Variants of a nanobody against a putative pre-16S rRNA nuclease

Target, a putative pre-16S rRNA nuclease from Chloroflexota: MSGRILAVDPGEKRIGLAISDETACIANPLGVVTHTARDADAQTVAQIAAENQAARIIVGQALDASGEVGPAARKAQRFADALRLHTDLPVELWDESGSTKAAQSARREMGVSRKKRSGHLDDLAAAIILQTYLDAKHD

Starting nanobody, numbered sequentially rather than by an antibody scheme: QLQLVESGGGLVQAGGSLRLSCTASGSLDLMGWFRQGPGKEREFVAVIIKSGTFAYYVDSVKGRFTISRDNAKNTLYLQMNSLKSEDTAVYYCAANLGPHIHDIEYWGKGTRVTVSS

Here is the predicted structure of the unmutated complex.
Amino acid sequence: MSGRILAVDPGEKRIGLAISDETACIANPLGVVTHTARDADAQTVAQIAAENQAARIIVGQALDASGEVGPAARKAQRFADALRLHTDLPVELWDESGSTKAAQSARREMGVSRKKRSGHLDDLAAAIILQTYLDAKHD
Amino acid sequence: QLQLVESGGGLVQAGGSLRLSCTASGSLDLMGWFRQGPGKEREFVAVIIKSGTFAYYVDSVKGRFTISRDNAKNTLYLQMNSLKSEDTAVYYCAANLGPHIHDIEYWGKGTRVTVSS
């Protein structure tokens, strides 16, 4: 499947965006949208997709520590639904957890030390999600 | 407990090179380097995904630093060339079990790099 793919990482305060090349092989960070309201953000992202000639949109969905659909995954689902109201492009949810049940159990047992970086990592996060998606589809 | 152990830091003259290593006690999907210079906030340096198909660098190190990993050894590398005084920092290995850079799950204790003029 060819054509540019736009990836969306719907964060709490900011929405990260990444775009692939036209052969859908290499992801690049594209930018960040400050979250305001779901429908307004979806309209903005749909406009950015059109401006960048995307052929499809993927929305990253993170499972919780137990491997279940939690608040973040439900937020991603709601954002994807909002996008579908503002674009005719295919919108796909992509499971960005990258974790098995064993890895999630190890994470809970080990105690995760978390430090959050402010700044410009949101579009980088979207690019990592997109590249993982492209690598999975290439096989 | 998953552990990240950095090595390779030291004192080097400007224009010189160092290679940092970080060995993980288990397999990790996302690995990267952050650094904290004197009186500065911790900043992103470079990241690489498990497949190796994606590596990304902060602008200030592009063309001078190369990130790589050896998944068989659970080891992350940072080759630092053409070092400048502004590269002086404690360098931290960072890793996640999944592809999330927002919430780094595992941090090393850091290795100090000092670049003298």

All structures and effects on binding described here were computed, not measured.

Step 1. The edit L30R replaced binder Leu30, which rested against Ile128 on a target helix. It was predicted to be deleterious, and the starting design remained the baseline. The model found no reliable placement for the variant, so there were no new contacts to inspect. A charged side chain was probably a poor partner for the nonpolar isoleucine.

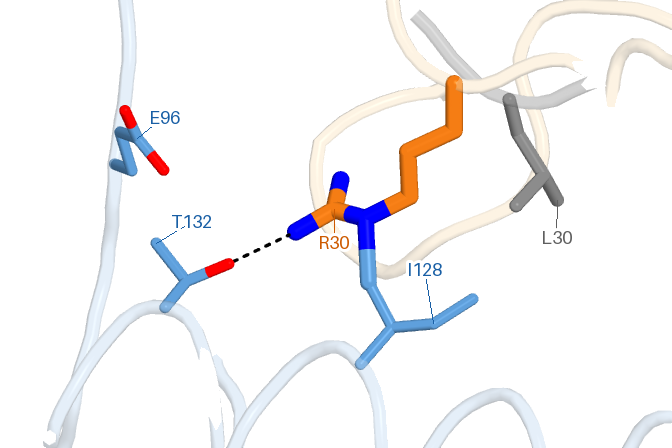
L30R near target Glu96, Ile128 and Thr132, with the old side chain in gray, the new one in orange and target residues in blue. Dashes in these pictures mark polar contacts in a single prediction; the text follows the consensus of the predictions, so the two can differ.

Step 2. Binder His102 hydrogen-bonded to target Asp9 and lay against Ala125 before H102A cut it back to a methyl group. The calculation favored the edit, and it joined the baseline. Alanine only grazed target Arg117 and Leu121. Nearby, binder Pro99 gained contact with target Ile128 and Ile129, while binder Ile101 lost target Ala125. Removing the ring may have let the loop settle more comfortably, outweighing the lost hydrogen bond.

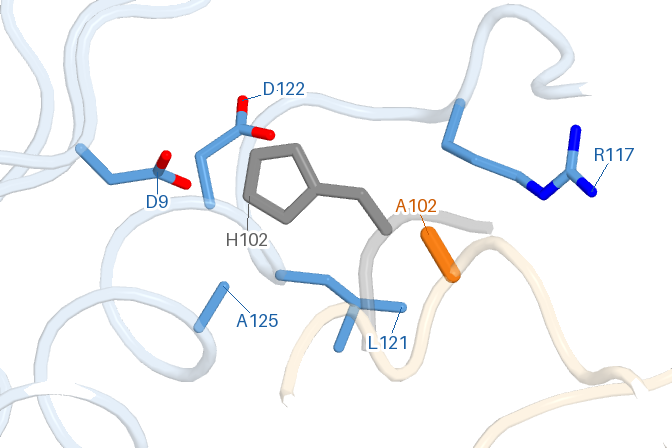
H102A with target Asp9, Arg117, Leu121 and Ala125.

Step 3. Y56V put valine in place of binder Tyr56, which leaned on target Pro29 and Leu124. The result was a large predicted loss, and tyrosine was kept. No trustworthy complex emerged. Valine is also hydrophobic, but it was probably too short to span the strand and helix bearing those two residues.

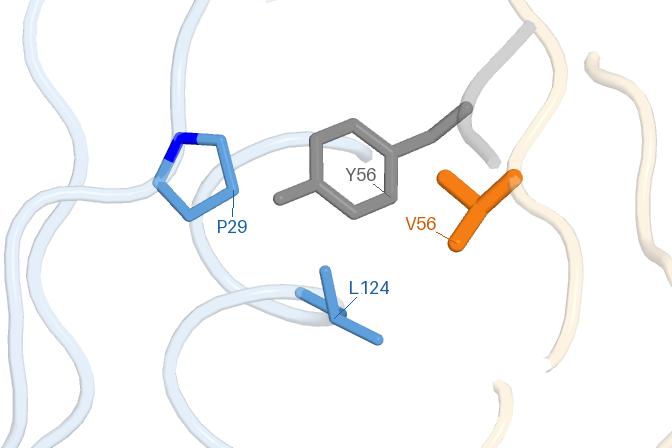
Y56V beside target Pro29 and Leu124.

Step 4. Binder His100, which touched target Glu96 and hydrogen-bonded to it, was changed by H100R. This variant was predicted to bind far worse and was set aside. Its position on the target was uncertain. Although arginine can pair with glutamate, it may have been too long here, or repelled by target Arg114 and Arg117.

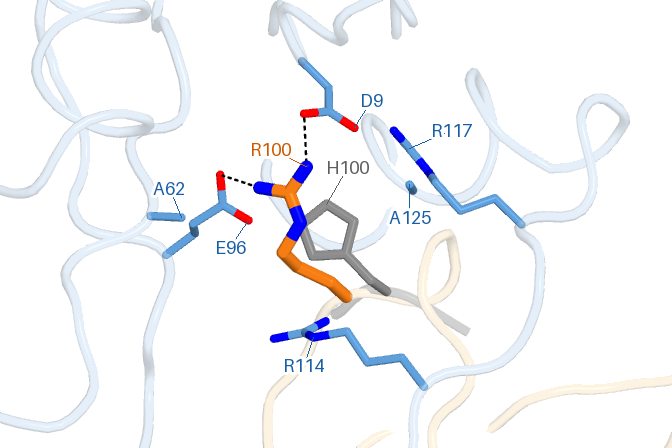
H100R among target Asp9, Glu96, Arg114 and Arg117.

Step 5. Y106L altered binder Tyr106, which only brushed target Met110. The edit was disfavored by the calculation, so the baseline stood. Leucine made an equally faint contact, but the nanobody shifted on the target. The local contacts did not explain the loss, though the aromatic ring may have supported the binder's own loop.

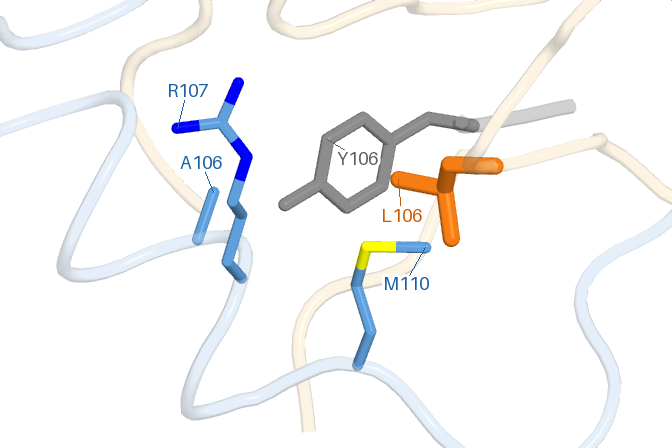
Y106L near target Ala106, Arg107 and Met110.

Step 6. L30F placed an aromatic ring where binder Leu30 met target Ile128. By the model, the variant was much less likely to bind, and leucine stayed. No dependable arrangement of the two proteins was found. Together with step 1, this suggested that the site needed leucine's size and shape as well as its nonpolar character.

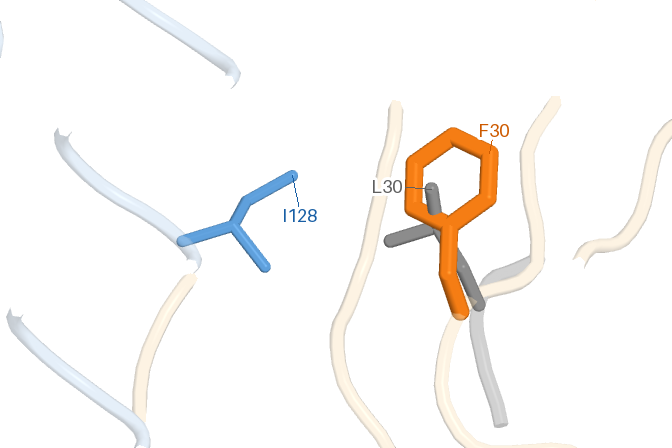
L30F beside target Ile128.

Step 7. Binder Thr53 sat against target Asp135 and formed a hydrogen bond with it. The edit T53R brought a predicted loss and was not carried forward. Arginine nevertheless stayed against Asp135 and formed salt bridges with it and with target Asp139. The contacts alone did not account for the outcome. Exposed ion pairs often contribute little, and these may not have repaid the cost of ordering a long, flexible side chain.

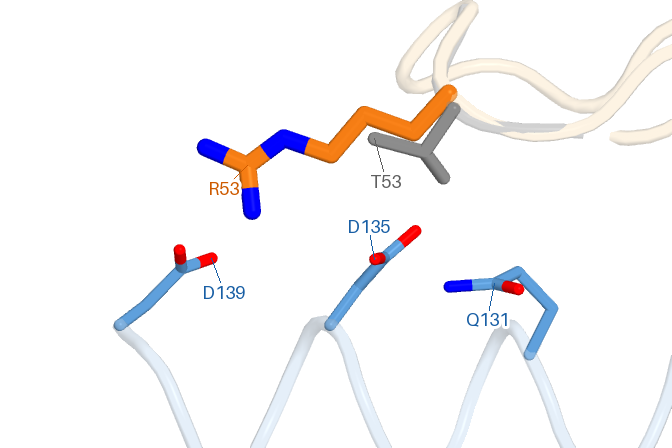
T53R with target Gln131, Asp135 and Asp139.

Step 8. A102N introduced a small amide at binder Ala102, which had only skimmed target Arg117 and Leu121. The edit was predicted to be beneficial and entered the baseline. Asn102 rested on target Leu121 and hydrogen-bonded to Asp122 and Ser118, the latter partly through the two backbones. Backbone hydrogen bonds also appeared from binder Ile101 to target Ser118 and from binder Leu2 to target Met110, although binder Arg42 came near the like-charged target Lys116. Asparagine probably satisfied this polar site without histidine's bulk.

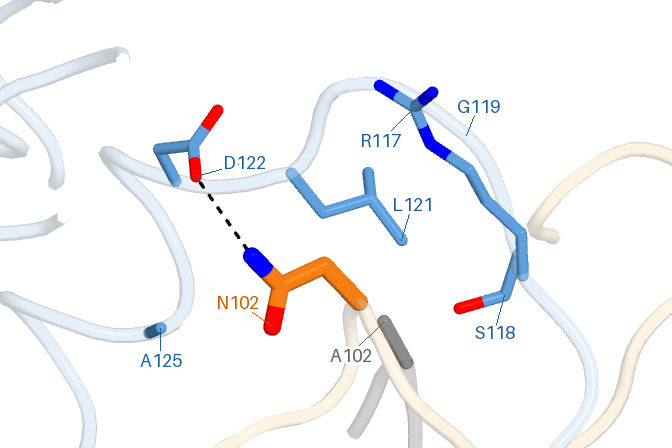
A102N among target Arg117, Ser118, Leu121 and Asp122.

Step 9. T53S and N102T were made together. Binder Thr53 had touched and hydrogen-bonded to target Asp135, while binder Asn102 had engaged target Ser118, Leu121 and Asp122. The pair was predicted to be deleterious, and neither edit was kept. Ser53 retained only its hydrogen bond, and Thr102 only its contact with Leu121. Binder Phe34 also left target Ser118 and Leu121. The lost hydrogen bonds at position 102 were a plausible cause, but the two edits could not be judged separately.

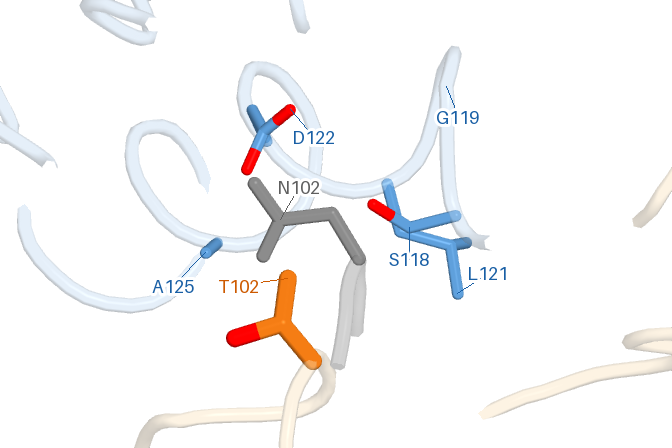
N102T with target Ser118, Leu121 and Asp122.

Step 10. H100L gave the binder a nonpolar side chain where His100 had hydrogen-bonded to target Glu96. The calculation strongly disfavored it, leaving the baseline unchanged. Leucine lay against target Glu96 and Ser97 without that bond, and contacts elsewhere were reshuffled. Since arginine had also fared badly, the position seemed to need a compact side chain capable of hydrogen bonding.

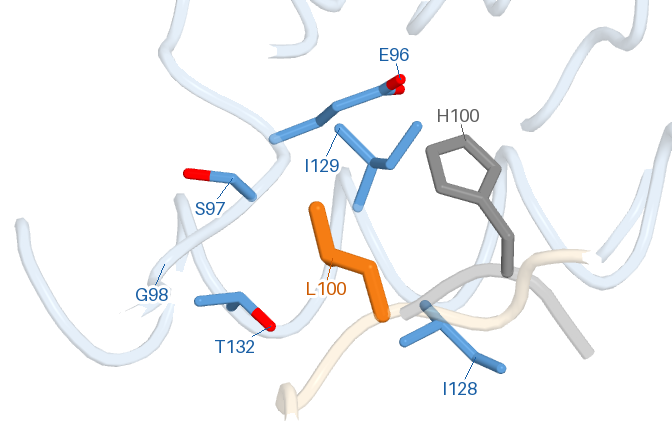
H100L near target Glu96, Ser97 and Ile128, with the old binder overlaid on the new pose.

Step 11. Binder Ile104, whose backbone hydrogen-bonded to that of target Lys116, was enlarged by I104Y. A large predicted loss followed, and isoleucine was retained. Tyrosine made no consistent contact with the target, and binder Phe34 came away from target Ser118 and Leu121. The bulkier residue may have displaced the loop, which would explain how a side-chain edit broke a bond between backbones.

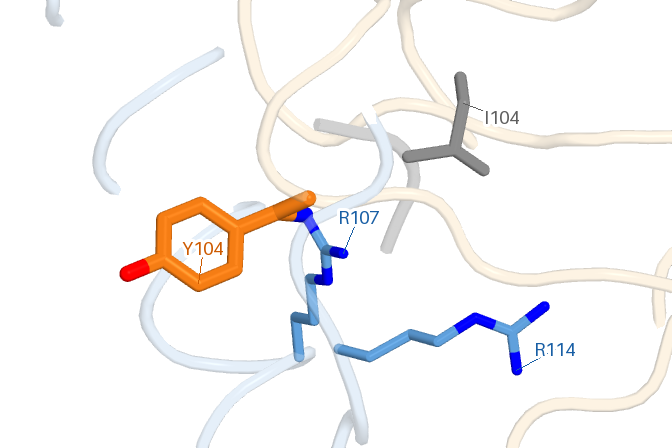
I104Y near target Arg107 and Arg114, with the old binder overlaid on the new pose.

Step 12. E105W replaced binder Glu105, which formed a salt bridge with target Arg107, made a backbone hydrogen bond to Ser113 and touched Lys115. The variant was predicted to bind much worse and was dropped. The model could not place it with any certainty. A bulky indole may have fitted poorly among these basic residues, though this edit could not separate added size from lost charge.

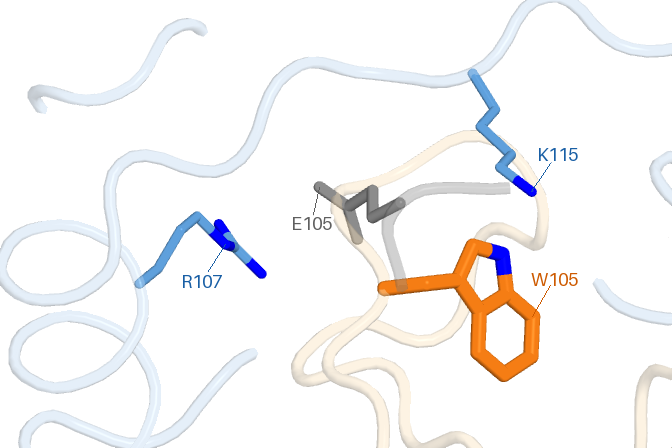
E105W with target Arg107 and Lys115.

Step 13. Binder Leu97 lay against target Ala106 and Arg107, and L97N exchanged it for a polar residue of similar size. The variant was more likely to bind, by the model, and became the baseline. Asn97 made only glancing contact with target Ser97, Ser99, Thr100 and Ala103. The nanobody shifted, pressing its Asn102 against target Asp122 and parting its Leu2 from target Met110. The benefit may have come from this repositioning, or from a better match to the polar surroundings.

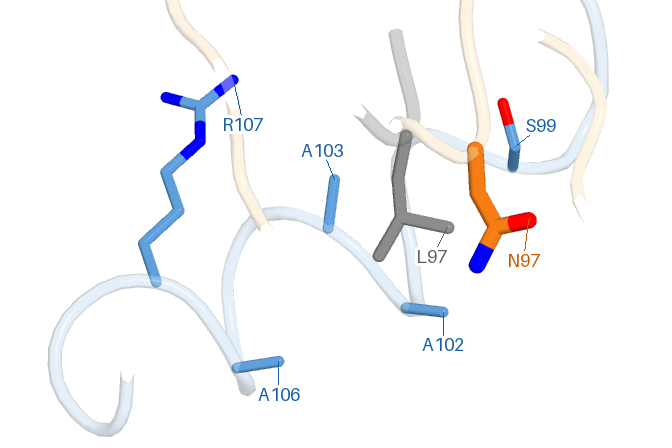
L97N near target Ser99, Ala103, Ala106 and Arg107.

Step 14. I101Y changed binder Ile101, which nestled against Leu124, Ala125 and Ile128 on the target helix. It was predicted to be strongly deleterious, and the baseline held. No convincing bound structure was obtained. Isoleucine probably filled this hydrophobic patch closely, leaving little room for a ring or its polar hydroxyl.

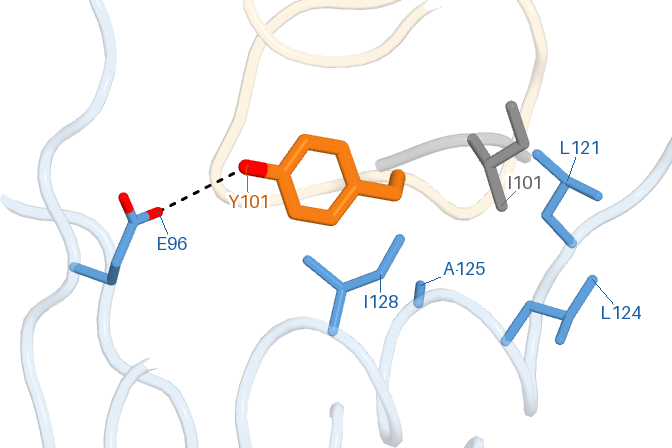
I101Y among target Leu121, Leu124, Ala125 and Ile128.

Step 15. Y106W enlarged binder Tyr106, which by now lightly touched target Ala102 and Ala106. The edit was predicted to be roughly neutral, so tyrosine stayed. Tryptophan sat more firmly on target Ala106, to no evident benefit. Considered alongside the loss with leucine, this suggested that an aromatic ring mattered more here than extra target contact.

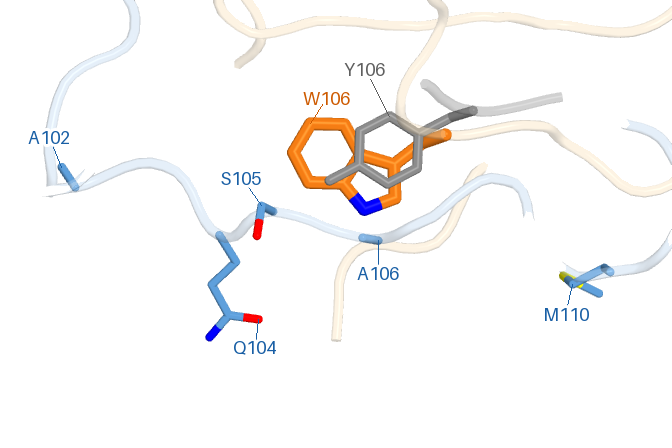
Y106W near target Ala102, Ala106 and Met110.

Step 16. Binder Pro99 fitted against target Glu96, Ile128 and Ile129 before the edit P99L. The calculation heavily disfavored the change, and it was discarded. Leucine touched target Ile128 and Thr132 but gave up Glu96 and Ile129, and binder Ile49 lost contact with target Ile128. Proline restricts the backbone, so it may have held the loop in a shape that leucine could not maintain.

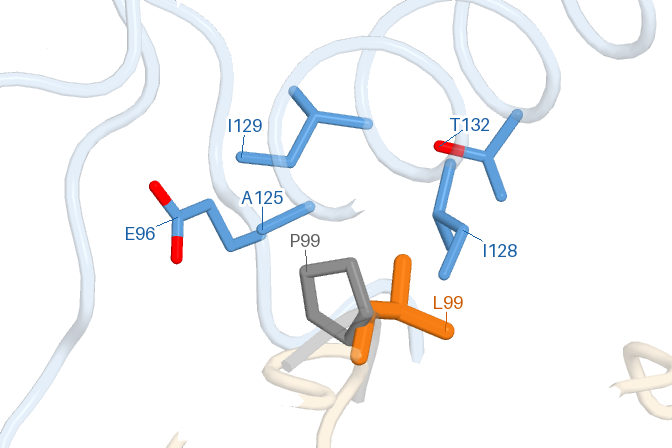
P99L with target Glu96, Ile128, Ile129 and Thr132.

Step 17. E105Q removed the charge from binder Glu105, which in this baseline rested on target Ala103 and Arg107 without the earlier salt bridge. Predicted binding was about the same, and the edit was not adopted. Glutamine only grazed target Ala103 and Met110, while binder Asp103 gained contact with target Arg114. The charge seemed dispensable in this arrangement. That hinted at bulk as the problem in step 12, although the baseline had since changed.

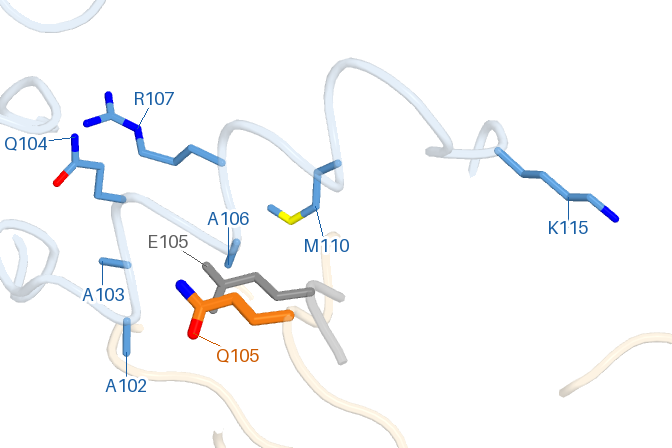
E105Q near target Ala103, Arg107 and Met110.

Step 18. D29F and N97H were introduced together. Binder Asp29 had scarcely reached target Ser97 and Ser99, and binder Asn97 had brushed those residues along with Thr100 and Ala103. The pair gave a predicted gain and was kept. Phe29 settled onto target Ile128 and Thr132, whereas His97 only skimmed target Ser97. Binder Ile49 lost contact with target Ile128, and binder Asn102 sat less closely against target Asp122. The added hydrophobic cover on the helix was a plausible explanation, but neither edit was tested alone, so neither could be given the credit.

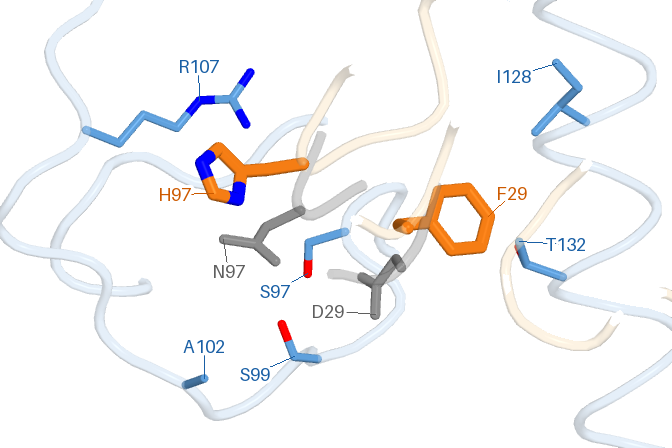
D29F and N97H with target Ser97, Ser99, Ile128 and Thr132.

The best design overall came from step 18. It differed from the start by D29F, L97H and H102N, and it was predicted to bind far better, with a confidently modelled interface.

Final nanobody: QLQLVESGGGLVQAGGSLRLSCTASGSLFLMGWFRQGPGKEREFVAVIIKSGTFAYYVDSVKGRFTISRDNAKNTLYLQMNSLKSEDTAVYYCAANHGPHINDIEYWGKGTRVTVSS

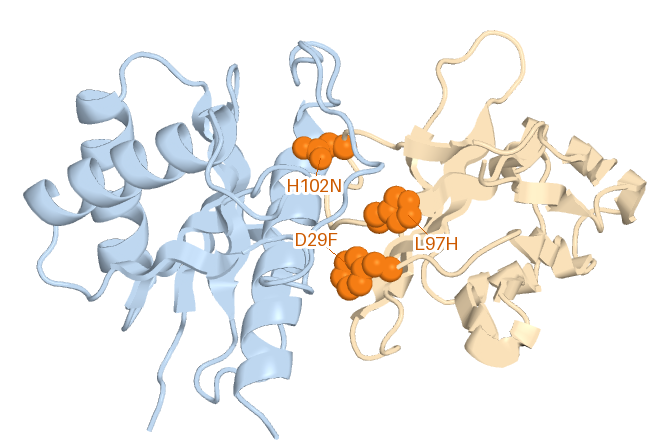
The whole final complex, with the target in pale blue, the binder in pale orange and the side chains that differ from the start as orange spheres.

Above all, the predictions favored a binder that covered the hydrophobic helical face formed by target Leu121, Leu124, Ala125 and Ile128. In the final model, binder Phe34 and Phe44 met Leu121, binder Phe54 and Tyr56 bridged the helix and the neighboring strand, and binder Phe29, Leu30, Val47, Pro99 and Ile101 gathered around Ile128. Shape appeared to count as much as hydrophobicity. Among the residues compared, the model preferred leucine at binder position 30, the reach of tyrosine at 56, rigid proline at 99 and isoleucine at 101 and 104.

Around that core, the predictions favored compact polar side chains. Binder Thr53 hydrogen-bonded to target Asp135, and binder Asn102 to target Asp122. Binder His100, earlier paired with target Glu96, ended up bonded to target Asp9 and Arg114, while binder Asp103 formed a salt bridge with target Arg117. Toward the edge, a polar residue suited binder position 97, glutamate and glutamine were comparable at 105, and either tyrosine or tryptophan served at 106.

The calculations argued against arginine at binder positions 30, 53 and 100, large aromatic rings at 30, 101, 104 and 105, valine at 56, and leucine at 99, 100 and 106. An added salt bridge or closer contact was not enough by itself to produce a predicted gain, and the favored designs all kept the hydrophobic face of the helix covered.